Redesigning an antibody Fv against the RGA5 HMA domain

The starting design is an antibody Fv that sits against a largely helical face of the HMA domain of the rice disease resistance protein RGA5. Every structure and effect on binding described here is a computed prediction, not a laboratory measurement.

Target: RTKIVVKVHMPCGKSRAKAMALAASVNGVDSVEITGEDKDRLVVVGRGIDPVRLVALLREKCGLAELLMV

Starting design: VH: QVQLQESGAGLVKPSETLSLTCGVAGGSIRYQIWSWIRQPPGKGLEWIGEIFGDIYTSYNPSLKSRVTISVDTSKSQFSLKLSSVTAADTAVYYCARLAVSGGRLMNLGYWGQGTLVTVSS VL: DIQMTQSPSILSASVGDRVTITCRASQSIGNELAWYQQKPGKAPTLVIYDASKLASGVPSRFSGTESGTEFTLTISSLQPDDFATYYCQQDYDDHDTFGQGTKLEIK

Here is the predicted structure of the unmutated complex.
Amino acid sequence: RTKIVVKVHMPCGKSRAKAMALAASVNGVDSVEITGEDKDRLVVVGRGIDPVRLVALLREKCGLAELLMV
Amino acid sequence: QVQLQESGAGLVKPSETLSLTCGVAGGSIRYQIWSWIRQPPGKGLEWIGEIFGDIYTSYNPSLKSRVTISVDTSKSQFSLKLSSVTAADTAVYYCARLAVSGGRLMNLGYWGQGTLVTVSS
Amino acid sequence: DIQMTQSPSILSASVGDRVTITCRASQSIGNELAWYQQKPGKAPTLVIYDASKLASGVPSRFSGTESGTEFTLTISSLQPDDFATYYCQQDYDDHDTFGQGTKLEIK
């Protein structure tokens, strides 16, 4: 069971929706939530998630993505 | 395979509310961006709006005062209501979904076949 | 709102021709641009996403490029199946915008 927190540049509602949709498409992901005061933290929960791949996909699509917790 | 199907009344009287439903088959409704687009006969495409769960909804500014998009996950459906219609709202209405596959976001990759709604007395 | 100016409005061409359709954004949108093909009586179908990437099942004669705020769709050797109307679409911000369309018709 894995909980991953990624800080992601999501300046608008659409960029947040795109980031969540992308994260949810990764193998093993059960749920995705946005948290943090600035709504810049993507919380991904699931089983067998590859955090390197998740961050790489988010960086490719969203630019800045920083792994905060694994 | 994701399939989208528009349904609703094809004829709506002026000043009434246009109401359409998009049925979704062959895929999850969760964590998806759902869109409505329309095309008046012989004209170009006009984006109406989009929705992502209960987190994000956005509408074309020119329609914002009259449009509501909603999703019903229990029925695998999302809907469009456009109030106070006039003849200018006559168009083919499409539902569409942002395609996500293999960790790639591929713009509007799934479209319904479209349904003509005529606004006439 | 971001304006998408598409040109030409109508393009007449012959089978085998190389054709180019242009779409210009009123501000920077990165690579957040798609191209759609629409045949009469049918829904649009995705051709290019992220400005330059081919959608699944689309022939390799289609390509997309970007330079600053200018985006192009190119068909390297036009086939009969390619006569259709083409639309660009930006989805950079919360308000999607389509170009007005380019009708590609047989000369």
């Amino acid at each position: 069971r894995t909980k991953i927190v990624v800080k992601v540049h999501m300046p608008c509602g659409k960029s947040r929706a795109k980031a969540m949709a992308l994260a949810a498409s990764v193998n093993g992901v059960d749920s995705v939530e946005i948290t943090g005061e600035d709504k810049d933290r993507l919380v991904v929960v699931g089983r067998g998630i590859d955090p390197v791949r998740l961050v790489a996909l988010l960086r490719e699509k969203c630019g800045l993505a920083e792994l905060l917790m694994v | 395979q994701v399939q989208l199907q528009e349904s609703g009344a094809g004829l709506v009287k002026p000043s009434e509310t246009l109401s359409l439903t998009c049925g979704v088959a062959g895929g999850s409704i969760r964590y998806q961006i759902w869109s409505w687009i329309r095309q008046p006969p012989g004209k170009g495409l006009e984006w109406i709006g989009e929705i992502f769960g209960d987190i994000y909804t956005s509408y074309n500014p020119s329609l914002k005062s009259r449009v509501t998009i909603s999703v019903d996950t229990s029925k695998s459906q999302f809907s469009l209501k456009l109030s106070s219609v006039t003849a200018a709202d006559t168009a083919v209405y499409y539902c569409a979904r942002l395609a996500v596959s293999g960790g790639r976001l591929m713009n509007l990759g799934y479209w319904g076949q479209g349904t003509l709604v005529t606004v006439s007395s | 709102d971001i304006q998408m100016t598409q040109s030409p409005s109508i393009l007449s061409a012959s089978v085998g021709d190389r054709v180019t359709i242009t779409c210009r954004a009123s501000q920077s949108i990165g690579n957040e641009l798609a191209w759609y093909q629409q045949k009469p009586g049918k829904a649009p179908t995705l051709v290019i996403y992220d400005a330059s990437k081919l959608a699944s099942g689309v022939p390799s004669r289609f390509s997309g490029t970007e330079s600053g705020t200018e985006f192009t769709l190119t068909i390297s050797s036009l086939q009969p199946d390619d006569f259709a109307t083409y639309y660009c679409q930006q989805d950079y911000d919360d308000h999607d915008t389509f170009g007005q369309g380019t009708k590609l018709e047989i000369k």

Numbering runs sequentially along each chain, without an antibody scheme. Binder residues are marked VH or VL; unmarked residues belong to the target.

VH Tyr31 lies against Met20, Ala24, Ser31 and Val32, hydrogen bonding to the Val32 backbone. VH Ile33, VH Phe52, VH Tyr56 and VH Leu105 line the helix from Gly13 to Leu22. Salt bridges join VH Glu50 and VL Asp96 to Lys14, VL Asp91 to Lys18, VL Asp50 to Lys61, and VL Glu32 to both Lys18 and Lys61. Each round mutates the parent, the best design so far.

Round 1 changes VH Asp54 to Asn, VH Met106 to Glu, VL Ala55 to Leu and VL Asp93 to Asn. The variant is predicted to be affinity-preserving. The first three positions make no lasting target contact. VL Asn93 gains a backbone hydrogen bond to Lys14, while some packing on Lys18 and Met20 disappears. The parent stays.

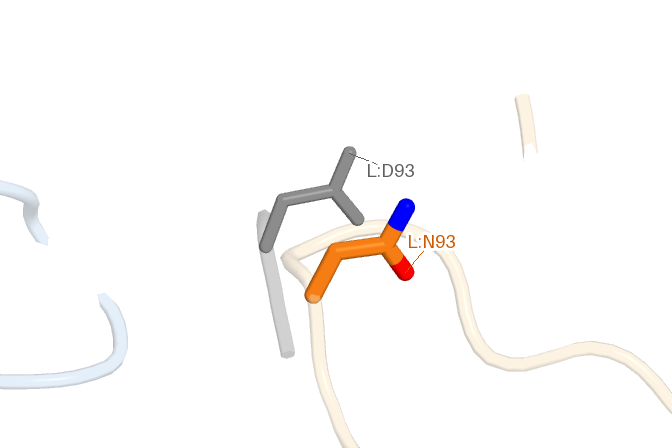
VL Asp93 to Asn, with the old side chain gray and the new orange; target residues, blue in other close-ups, are too distant to appear. The close-ups each come from a single predicted structure, whose polar contacts are dashed; the text counts only contacts that most of the models share.

Round 2 changes VH Val100 to Glu, VL Glu32 to Gln and VL Asp93 to Ser. Predicted recognition is far poorer than in the parent. Neutral VL Gln32 replaces two salt bridges with a hydrogen bond to Lys18, and VH Tyr31 loses its bond to Val32. Either loss may contribute.

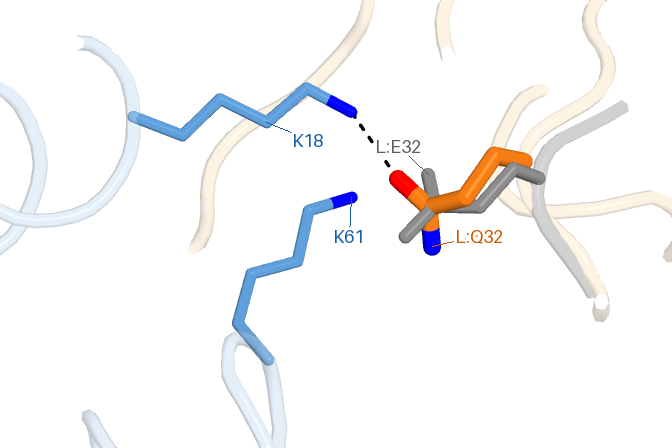
VL Glu32 to Gln beside target Lys18 and Lys61.

Round 3 changes VH Asp54 to Ser, VL Glu32 to Gln and VL Asp93 to Ser. The short version: much worse predicted binding. The VL Glu32 salt bridges vanish again, as does the one from VH Glu50 to Lys14, plausibly leaving the lysines' charge less well compensated.

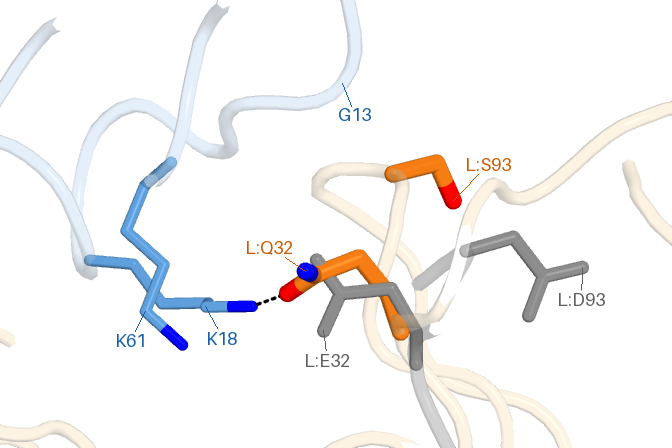
VL Glu32 to Gln and VL Asp93 to Ser, with target Gly13, Lys18 and Lys61.

Round 4 changes VH Tyr56 to Arg, VH Ser58 to Asn and VH Val100 to Phe. The variant is predicted to be strongly affinity-lowering. No reliable pose emerges, so contacts cannot explain this, although arginine could be repelled by Lys14, against which the tyrosine rests.

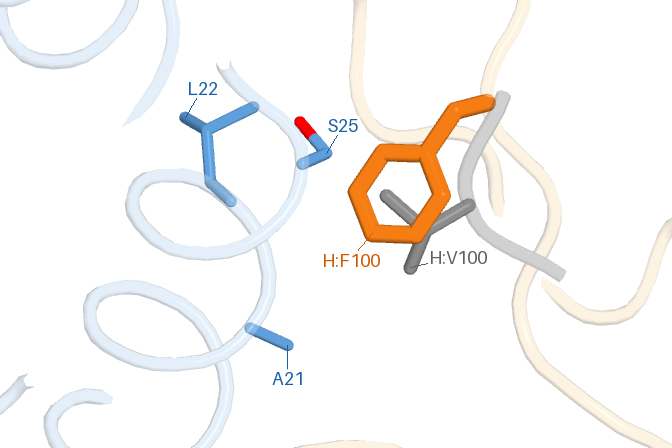
VH Val100 to Phe near target Ala21, Leu22 and Ser25.

Round 5 changes VH Tyr31 to Gly, VH Ile33 to Tyr and VH Phe52 to Leu. Modelled recognition falls far below the parent's. Glycine has no side chain to replace the tyrosine's packing and hydrogen bond. VH Leu52 no longer reaches Ala21, and VH Tyr33 trades Lys18 for Lys14. Lost aromatic coverage is a likely cause.

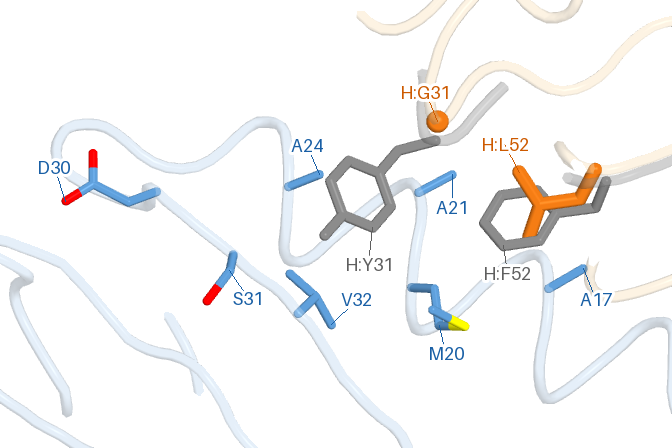
VH Tyr31 to Gly and VH Phe52 to Leu, with target residues including Met20, Ala21 and Val32.

Round 6 changes VH Tyr56 to Trp, VH Leu98 to Glu and VL Asp93 to Gln. In short, worse binding is expected. The larger ring covers the same Gly13 and Lys14, while VH Glu98 only grazes Lys18. A charge placed there without a salt bridge may not repay the cost of shedding water.

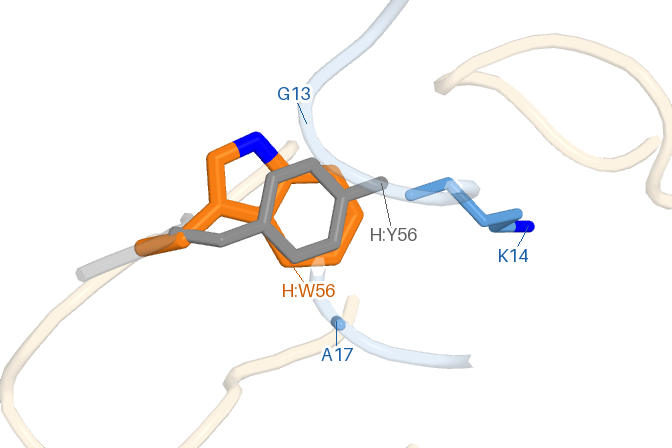
VH Tyr56 to Trp beside target Gly13, Lys14 and Ala17.

Round 7 changes VH Arg104 to Glu, VH Met106 to Phe, VH Asn107 to Gly and VL Glu32 to Gln. The variant is predicted to be slightly affinity-enhancing. VH Glu104 pairs with Lys61, perhaps offsetting the bridges lost at VL 32, and the VH Gly103 backbone bonds to Ser25. Neither VH 106 nor VH 107 holds a contact. All four mutations enter the new parent.

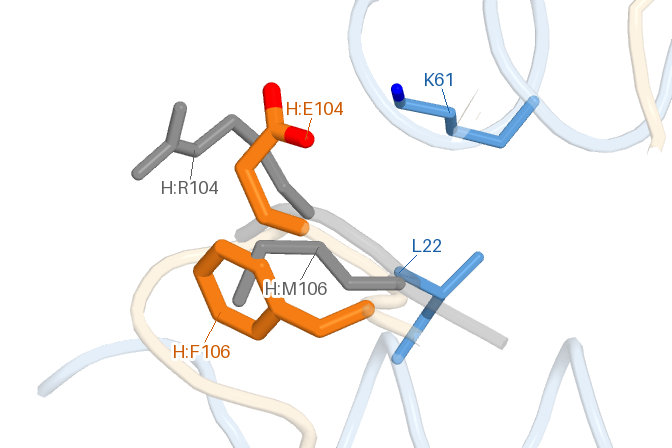
VH Arg104 to Glu and VH Met106 to Phe, with target Leu22 and Lys61.

Round 8 changes VH Trp34 to Leu, VL Gln32 to Glu and VL Asp93 to Ser. Predicted recognition improves slightly over the parent. The restored glutamate bridges to Lys18, a plausible gain, though VH Glu104 releases Lys61. VL Ser93 keeps a backbone bond to Lys14, and VH Leu34 stays off the interface. All three carry forward.

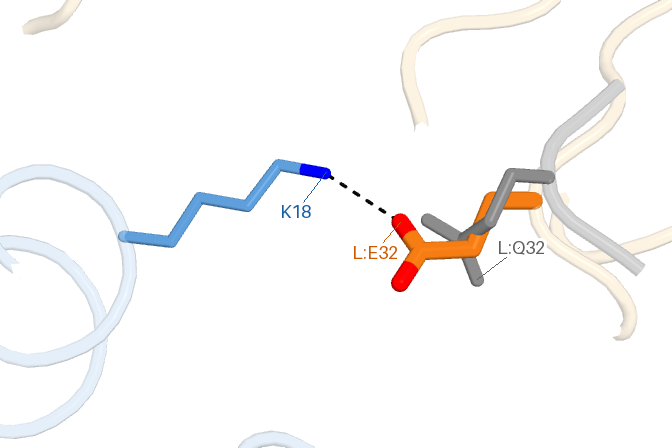
VL Gln32 to Glu beside target Lys18.

Round 9 changes VH Leu34 to Trp, VH Val100 to Glu and VL Glu32 to Gln. The prediction in brief: likely worse binding. VH Glu100 settles against Ser25, but VL 32 exchanges its Lys18 salt bridge for a hydrogen bond, and VH Ile33 slips off that lysine. The parent stays.

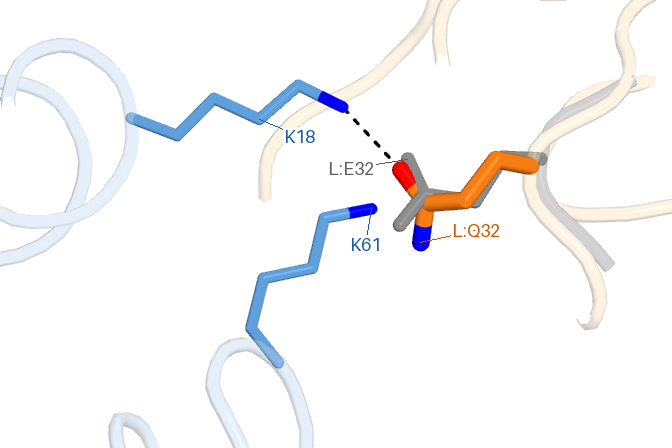
VL Glu32 to Gln near target Lys18 and Lys61.

Round 10 changes VH Glu104 to Tyr, VH Leu105 to Trp and VL Asp91 to Glu. The variant is computed to be affinity-lowering. Tryptophan extends packing to Ala21 and Lys61, but VL Glu91 loses both the salt bridge and the backbone bond to Lys18. Side-chain length may matter there even when charge is conserved.

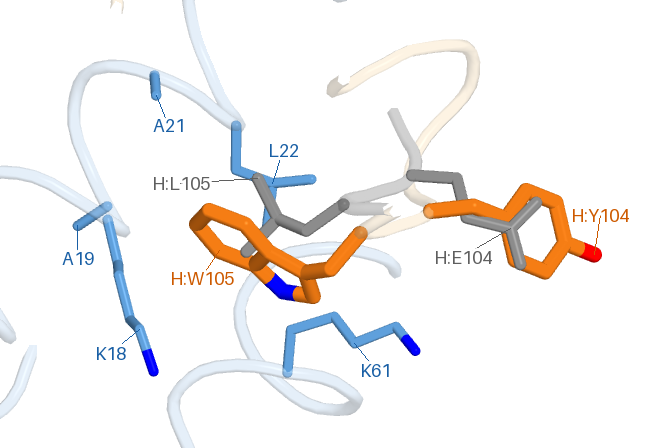
VH Leu105 to Trp and VH Glu104 to Tyr, with target residues including Lys18, Leu22 and Lys61.

Round 11 changes VH Ile33 to Leu, VH Tyr56 to Arg and VL Ser93 to Asp. Modelled recognition is poorer than in the parent. Both VH positions lose Ala17, and VL 93 loses its backbone bond to Lys14. The arginine also brings positive charge beside Lys14, probably an unfavorable match.

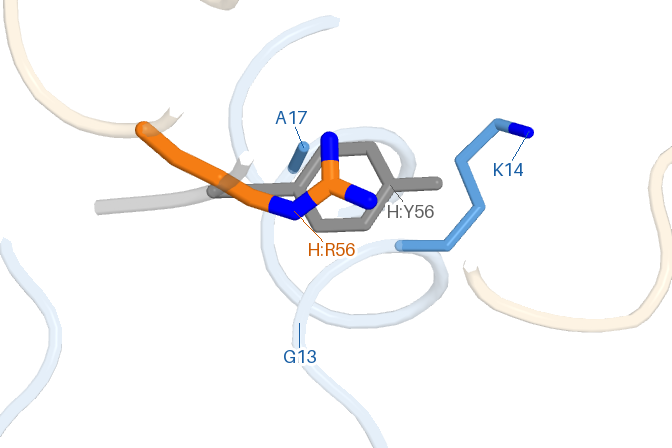
VH Tyr56 to Arg beside target Gly13, Lys14 and Ala17.

Round 12 changes VH Asp54 to Ser, VH Val100 to Glu, VL Glu32 to Gln and VL Ala55 to Leu. The short version: little predicted change in binding. VL Gln32 hydrogen bonds to both Lys18 and Lys61, while VH Glu100 meets Ser25 and VH Gly102 bonds to that serine's backbone. These gains may balance the lost salt bridge. Nothing carries forward.

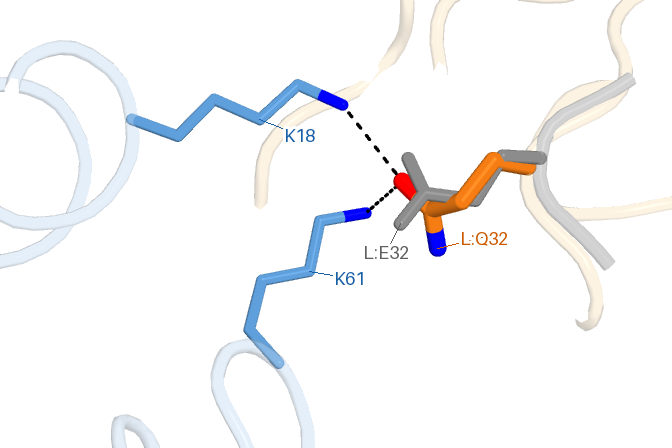
VL Glu32 to Gln with target Lys18 and Lys61.

Round 13 changes VH Val100 to Phe, VH Phe106 to Met and VL Ser93 to Asp. The variant is predicted to be affinity-lowering. The new ring covers Ala21 and Ser25, but VH Gly103 loses its Ser25 bond and VH Glu104 approaches the like-charged Glu60. A disturbed CDR-H3 loop may outweigh the added packing.

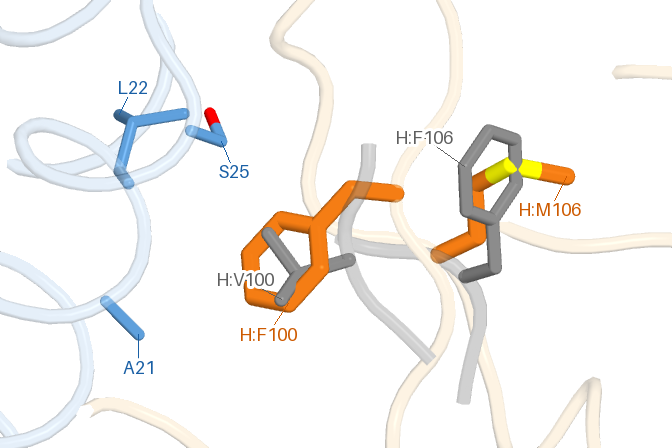
VH Val100 to Phe and VH Phe106 to Met, with target Ala21, Leu22 and Ser25.

Round 14 changes VH Arg30 to Ser, VH Val100 to Ile and VL Ser93 to Asn. Computed recognition is weaker than the parent's. Isoleucine rests on Ala21, but backbone bonds from VH Gly102 to Arg53 and VH Gly103 to Ser25 break, suggesting another poor exchange of hydrogen bonds for packing.

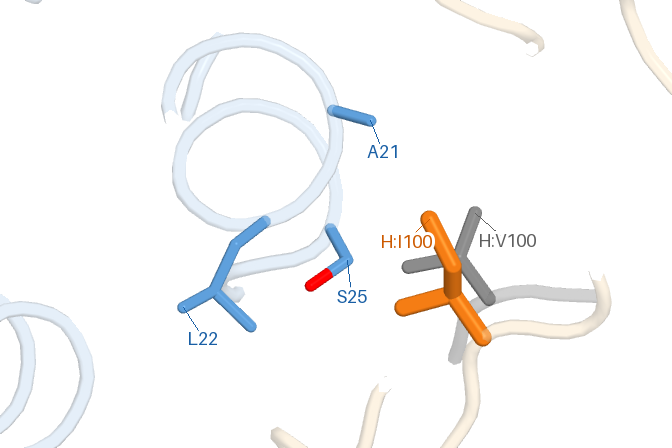
VH Val100 to Ile near target Ala21, Leu22 and Ser25.

Round 15 changes VH Tyr31 to Gly, VH Val100 to Leu and VH Gly102 to Ser. In short, much worse binding is predicted. Leucine covers Ala21, Leu22 and Ser25, yet VH Ser102 drops the Arg53 bond and VH Gly31 merely brushes Ala21. Uncovering the tyrosine's patch is probably costly.

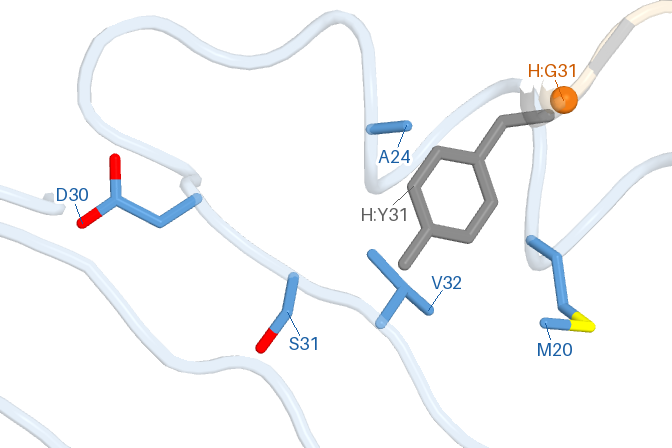
VH Tyr31 to Gly with target Met20, Ala24, Asp30, Ser31 and Val32.

Round 16 changes VH Gln32 to His, VH Val100 to Glu and VL Ser52 to Thr. The variant is predicted to be affinity-enhancing. Only the glutamate steadily touches the target, lying against Ala21 without a salt bridge. VH Leu105 also reaches Ala21, and VH Gly102 bonds backbone to backbone with Ser25. Both contacts also appear in rounds 9 and 12, so they may pay off only alongside VL Glu32. All three mutations carry forward.

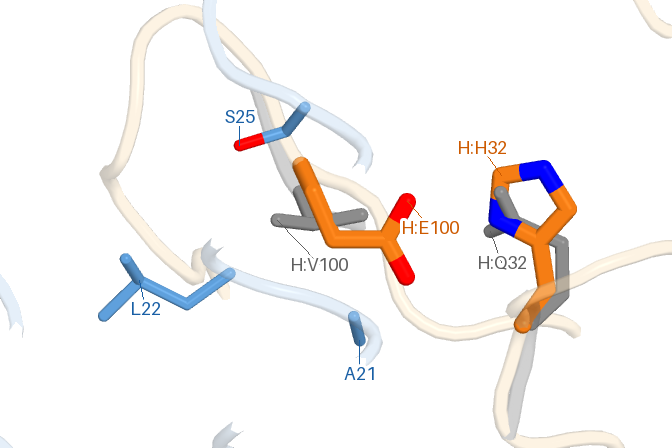
VH Val100 to Glu and VH Gln32 to His, with target Ala21, Leu22 and Ser25.

Round 17 changes VH Arg30 to Ser, VH Tyr31 to Phe, VH Ser101 to Arg and VH Gly102 to Tyr. Predicted recognition is far poorer than in the parent. VH Phe31, lacking a hydroxyl, loses the Val32 bond, and bulky VH Tyr102 loses the Ser25 bond. The pose shifts and the VH Glu50 bridge to Lys14 breaks, so the cost may be widely spread.

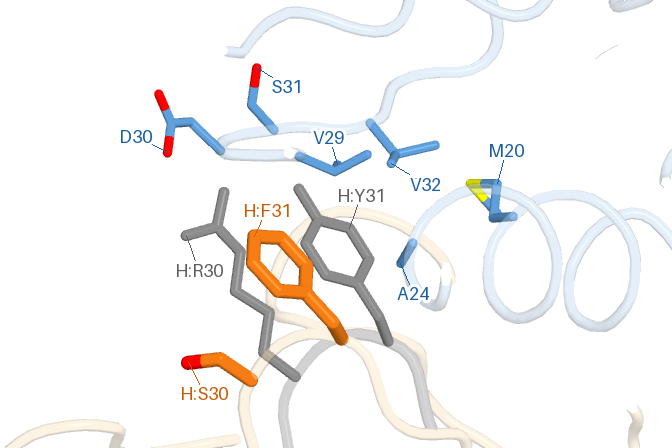
VH Tyr31 to Phe and VH Arg30 to Ser, with target residues including Met20, Ala24 and Val32.

The best design comes from round 16 and is predicted to bind far better than the start. In VH it carries Gln32 to His, Trp34 to Leu, Val100 to Glu, Arg104 to Glu, Met106 to Phe and Asn107 to Gly; in VL, Ser52 to Thr and Asp93 to Ser.

Final design: VH: QVQLQESGAGLVKPSETLSLTCGVAGGSIRYHILSWIRQPPGKGLEWIGEIFGDIYTSYNPSLKSRVTISVDTSKSQFSLKLSSVTAADTAVYYCARLAESGGELFGLGYWGQGTLVTVSS VL: DIQMTQSPSILSASVGDRVTITCRASQSIGNELAWYQQKPGKAPTLVIYDATKLASGVPSRFSGTESGTEFTLTISSLQPDDFATYYCQQDYSDHDTFGQGTKLEIK

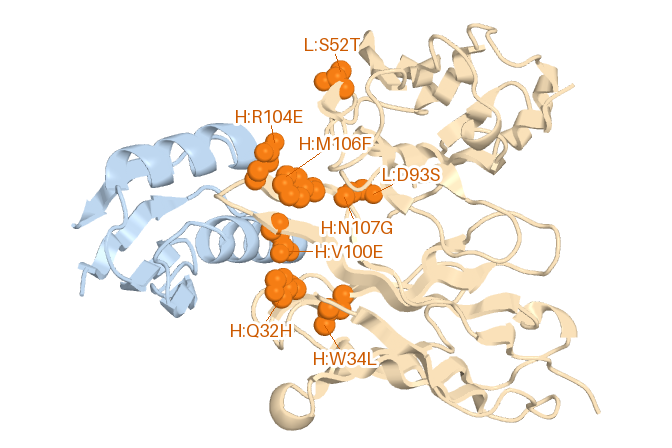
The final complex, with the target pale blue, the binder pale orange and mutated side chains as orange spheres.

Because mutations come in groups, individual preferences remain inferences. The predictions favor acidic partners for target Lys14, Lys18 and Lys61: glutamate at VH 50 and VL 32, and aspartate at VL 50, 91 and 96. Glutamine at VL 32 is tolerated only in some combinations. They also favor tyrosine at VH 31, for both ring and hydroxyl, with VH Ile33, VH Phe52, VH Tyr56 and VH Leu105 providing nonpolar cover along the helix. Glycines at VH 102 and 103 offer backbone bonds to Ser25, while glutamate at VH 100 fits in the right context.

The predictions disfavor combinations that remove VH Tyr31, put arginine at VH 56, lengthen VL Asp91, replace VH Gly102 or place a larger hydrophobic side chain at VH 100. Added packing appears to be worth little here when it costs salt bridges or backbone hydrogen bonds.